How does a binder hold on to a surface made largely of loops, where exposed backbone groups lie among aromatic rings and scattered charges? Polar groups give up their water at a cost unless they find new partners, while rings offer broad faces to any side chain of suitable shape. That is the problem posed by this site on a DUF4406 domain-containing protein, and the binder facing it is a nanobody (VHH) of 116 residues.

The target's sequence is: MKKRVYIAGPMTGLPQFNYPAFNAAAQRLRALGFEVENPAENPDPKCGTWLGYMRLAIRQLVTCDVVALLPGWRGSRGARIERWLAGMLGFTVVLESAIQHGPEVFNG

The nanobody's starting sequence is: QLQLVESGGGLVQAGGSMRLSCAASGSVFDLLFGWHRQAPGKQRELVAAIMNEETYYDDSVKGRFTISRDNTKNTVYLQMNSLKVEDTAVYYCARMGRKNIELSYWGQGTQVTVSS

Every structure and outcome here reflects a computed view of the interface, not a laboratory measurement. Residues are numbered sequentially along each chain, not by an antibody scheme. Each design makes one swap in the parent, meaning the best design so far, and is compared with it.

How does the Y56F design fare against the target compared with the parent? It is predicted to fare about equally, so the parent stays. In CDR2 of the binder, Y56 rests against the target loop formed by G13, L14 and P15, and phenylalanine rests against the same residues. The swap removes only a hydroxyl group, which suggests that the ring does the work here.

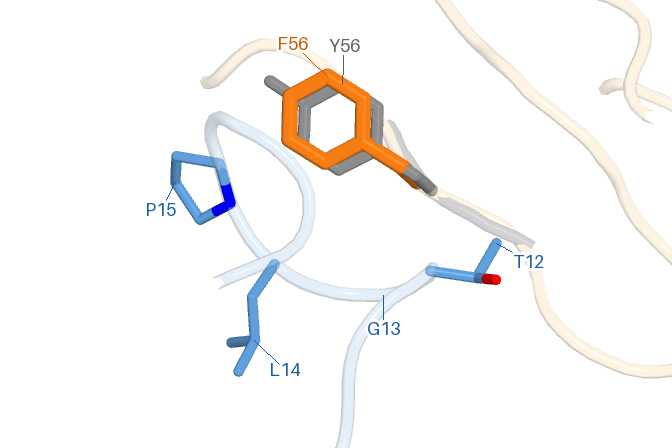
Y56F is shown with the old side chain in gray, the new one in orange, and target residues T12, G13, L14 and P15 in blue. Throughout, dashed lines are the polar contacts of just the one model drawn; the discussion ignores those that don't recur across predictions.

What is the likely consequence of E54R for target engagement? Far weaker engagement is predicted, and the swap is dropped. The binder's E54, in CDR2, lies against target T12 and hydrogen-bonds to the backbone of target R77. The arginine version cannot be placed with confidence, so its contacts are unknown. A plausible reading is that the swap removes a hydrogen-bond acceptor and brings a long, positive side chain toward a target arginine.

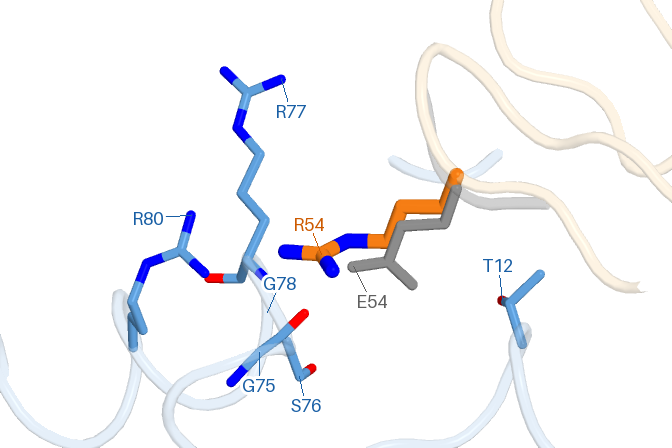
E54R is laid onto the parent's pose, near target residues T12, G75, S76, R77, G78 and R80.

After N100S, does the nanobody bind more or less avidly? Apparently neither; modelled binding looks unchanged, and the parent keeps its asparagine. This CDR3 residue hydrogen-bonds to target D44 through its own backbone, and serine does likewise. A bond made by the main chain can survive a change from one small, neutral side chain to another.

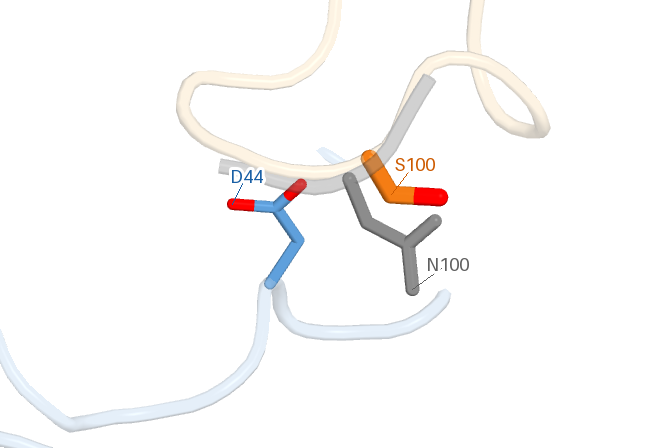
N100S is shown beside target residue D44.

What does N100E do to binding? It weakens predicted binding and is not kept. The parent's backbone bond to target D44 has no reliable counterpart to inspect, because the pose of this design is uncertain. Since serine is tolerated at the same position, the likely trouble is the negative charge that glutamate brings near an aspartate, though its greater length may also matter.

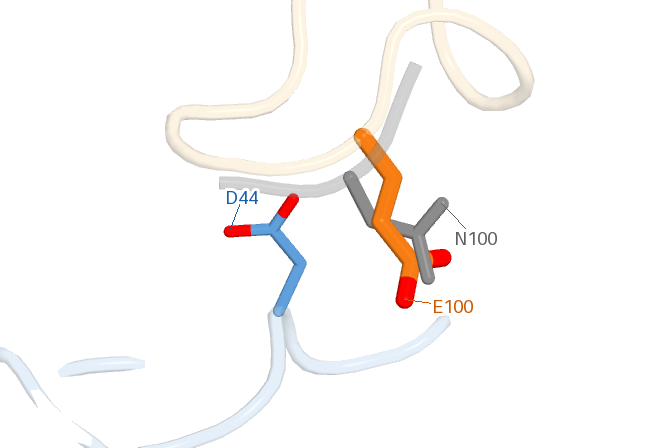
N100E is shown beside target residue D44.

Does D30H strengthen the nanobody's hold on the target? No, computed binding gets weaker, and the aspartate stays. In CDR1, D30 sits against target T49 and W50. Its backbone pairs with that of W50, while its side chain hydrogen-bonds to the backbone of target W50 and L51. No dependable arrangement emerges for histidine. Aspartate is well suited to the exposed amide groups at the start of a helix, and a bulkier, mostly neutral ring is probably a poor substitute.

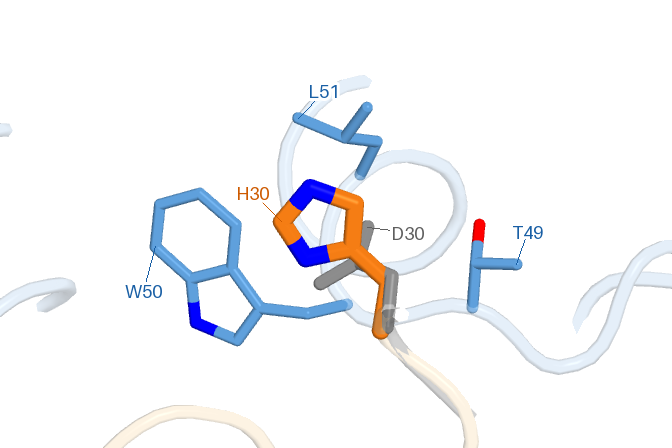
D30H is shown with target residues T49, W50 and L51.

Does the R98E design represent an improvement in binding? No, it is a large predicted regression, and the parent stands. The binder's R98, in CDR3, nestles against target M11, F17 and Y53, with its backbone hydrogen-bonded to target D44 and Y53. Where glutamate would sit is unresolved. Arginine's long chain and flat, positive tip suit aromatic neighbours, so a shorter acid probably forfeits that fit and may also be repelled by D44.

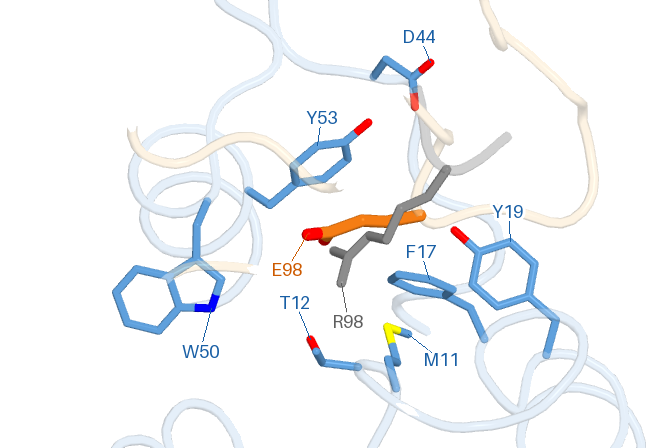
R98E is shown among target residues M11, T12, F17, Y19, D44, W50 and Y53.

How does T55S fare next to the parent? About equally, by prediction, so it is not carried forward. Threonine at this CDR2 position only grazes target G13, and the same is true of serine. The lost methyl group seems to have little part in the interface.

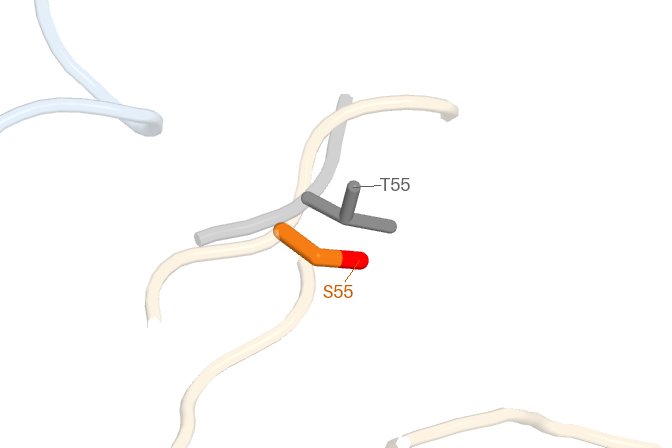
T55S is shown with no target residue near enough to be drawn.

What should G97Y mean for target engagement? Stronger engagement is predicted, and this design becomes the parent. Glycine in CDR3 makes only glancing contact with target D44 and Y53. Tyrosine lies against target D44 and G48 and hydrogen-bonds to the backbone of target K46, while the binder's N100 gains a further hydrogen bond to D44. The ring appears to fill unused space along this target loop, and replacing a flexible glycine may also steady CDR3.

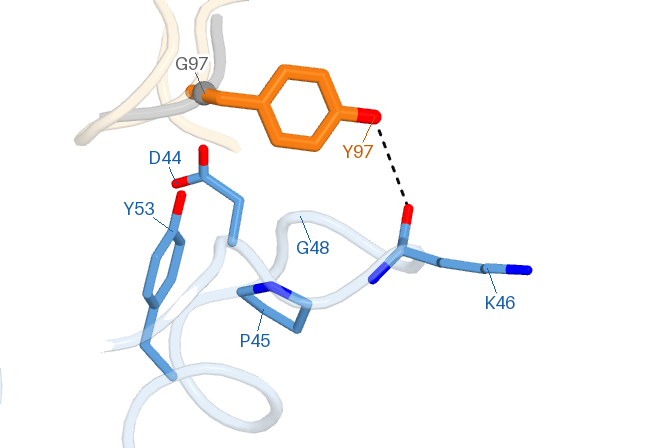
G97Y is shown with target residues D44, P45, K46, G48 and Y53.

With E54D, is the target bound more or less avidly? Less avidly, the prediction suggests, so glutamate is retained. Aspartate still touches target T12 but loses the hydrogen bond to the backbone of target R77. The charge is the same and the chain is one carbon shorter, which points to reach as the difference. Taken with E54R, this suggests that the position needs both the acidic group and the length to place it.

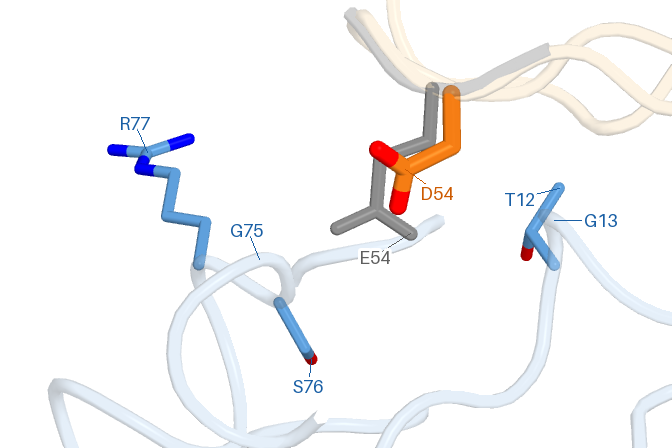
E54D is shown with target residues T12, G13, G75, S76 and R77.

What effect does M96I have on binding? It weakens binding as modelled, and the swap is set aside. The binder's M96, in CDR3, presses against target F17, whereas isoleucine scarcely reaches that ring. A new hydrogen bond from binder R98 to target T12 evidently does not compensate. Both side chains are hydrophobic, so methionine's longer, more flexible shape is the likely advantage.

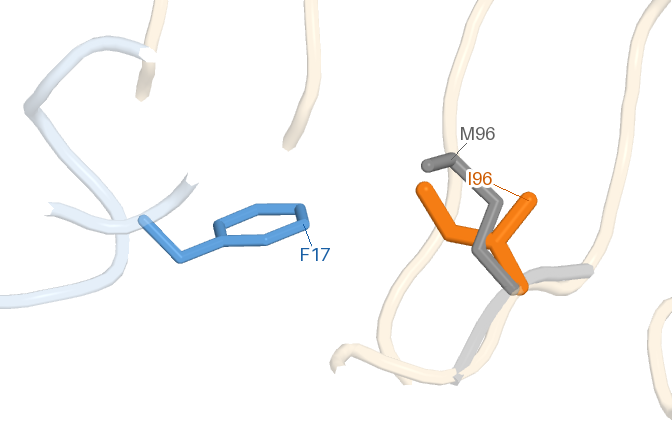
M96I is shown beside target residue F17.

Does N52W strengthen binding to the target? No, predicted binding stays about the same, and the parent is unchanged. Asparagine in CDR2 contacts target W50, and tryptophan contacts both W50 and R77. Elsewhere, binder E53 gains a salt bridge with target R80, but binder D30 loses its hydrogen bond to the backbone of target L51. The gains and the loss may simply cancel.

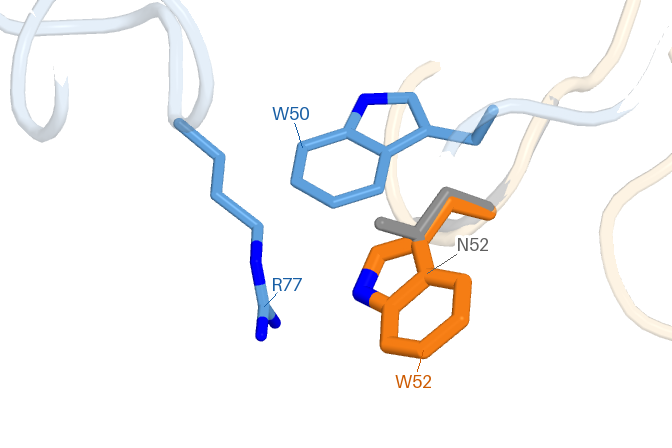
N52W is shown with target residues W50 and R77.

Is the A49L design an improvement in binding? Yes, a predicted improvement, and it becomes the parent, with Y97 still in place. Alanine at this CDR2 position has no consistent contact with the target, while leucine reaches target F17. The binder's M96 gives up its own packing against that ring, so one hydrophobic partner replaces another. The outcome suggests that leucine covers the ring more effectively from its position.

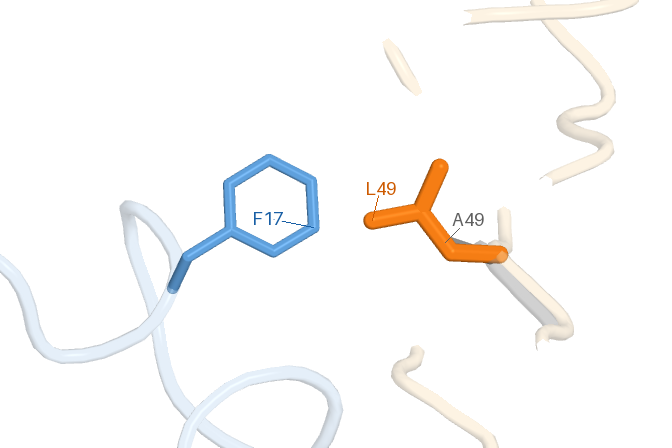
A49L is shown beside target residue F17.

How does Y56F fare against a parent that now carries L49 and Y97? It is computed to fare about equally, and tyrosine stays. Either ring lies along target G13, L14 and P15, just as before. The hydroxyl therefore looks dispensable in both backgrounds, although removing it brings no benefit.

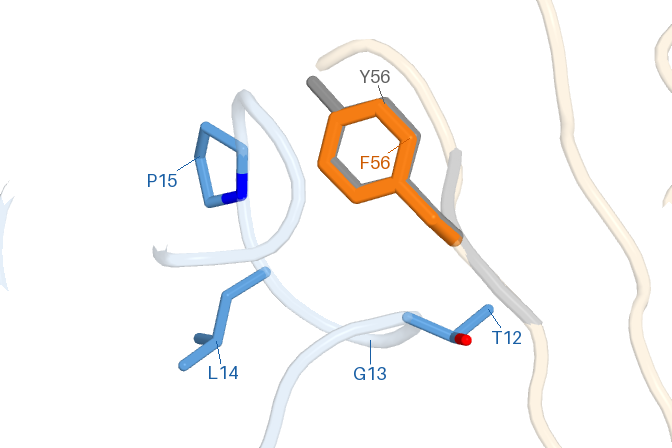
Y56F is shown with target residues T12, G13, L14 and P15.

What consequence can be expected from M51G? Engagement is expected to be weaker, so methionine remains. The binder's M51, in CDR2, leans on the rings of target W50 and Y53. Glycine loses those contacts and merely brushes target T12. Removing the side chain probably leaves a gap beside the aromatic pair, and it may loosen the binder's backbone too.

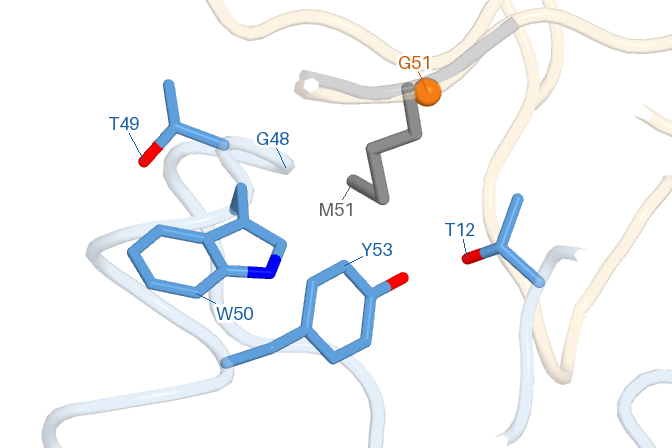
M51G is shown with target residues T12, G48, T49, W50 and Y53.

After L32Y, is binding more avid or less? Apparently neither; it looks unchanged in the prediction, and leucine is kept. In CDR1, L32 meets target F17, and tyrosine extends that contact to target W50 and Y53. Binder D30 also gains contact with target L51, and binder E54 and R98 form hydrogen bonds to target T12 and Y19, respectively. However, binder M51 comes away from Y53 and binder N52 from W50. The larger ring seems to take over surface that its neighbours already cover, which would explain the lack of net gain.

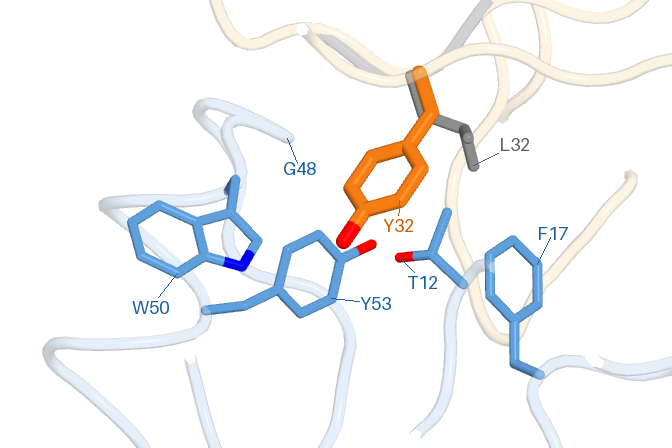
L32Y is shown with target residues T12, F17, G48, W50 and Y53.

What does R95W do to binding? Nothing notable; modelled binding holds steady, and the swap is not adopted. The binder's R95, in CDR3, hydrogen-bonds to the backbone of target C47, which tryptophan only skims. Binder D30 also loses its side-chain bond to the backbone of target W50. The contacts do not explain why these losses carry no apparent cost.

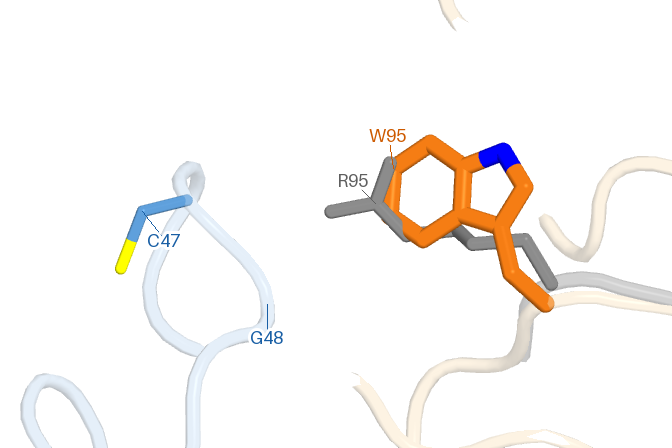
R95W is shown with target residues C47 and G48.

Which design ranks highest overall? It is A49L/G97Y, predicted to be far better than the starting nanobody, with an interface modelled at moderate confidence.

Its sequence is: QLQLVESGGGLVQAGGSMRLSCAASGSVFDLLFGWHRQAPGKQRELVALIMNEETYYDDSVKGRFTISRDNTKNTVYLQMNSLKVEDTAVYYCARMYRKNIELSYWGQGTQVTVSS

In this complex, binder L49 contacts target F17, and binder Y97 lies against target D44 and G48. The hydrogen bonds from Y97 to target K46 and from binder E54 to target R77 do not appear in it, so explanations that rest on those bonds deserve some caution.

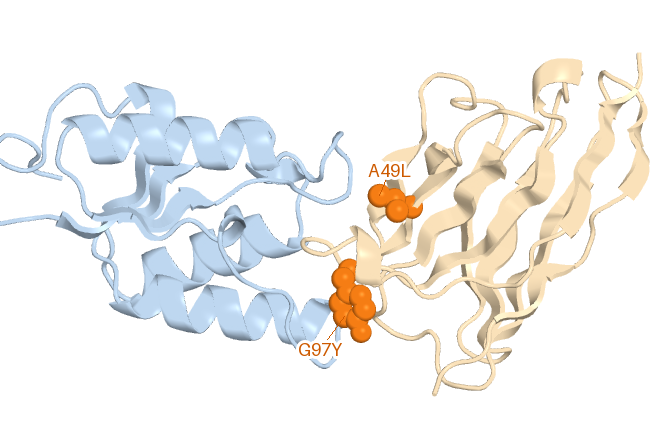
The whole A49L/G97Y complex is shown with the target in pale blue, the binder in pale orange, and the side chains that differ from the start as orange spheres.

What, then, does this target want from a binder? The predictions favor side chains that cover its aromatic residues: leucine at binder position 49 against F17, methionine at 51 against W50 and Y53, and arginine at 98 against F17 and Y53. They also favor tyrosine over glycine at 97, along the target loop from D44 to G48. Among the polar positions, they prefer aspartate at 30, facing the helix backbone, and glutamate at 54, beside target T12. Either tyrosine or phenylalanine serves at 56, and a small, neutral side chain suits 100.

The changes to avoid in the binder are charge reversal at 54 or 98, glutamate at 100 and histidine at 30. Lost reach is also disfavored at 51 and 54, and at 96 at least while position 49 is alanine. Larger aromatic residues at 32, 52 and 95 are tolerated but bring no predicted gain. Added bulk appears to pay where a very small residue leaves nearby target surface within reach.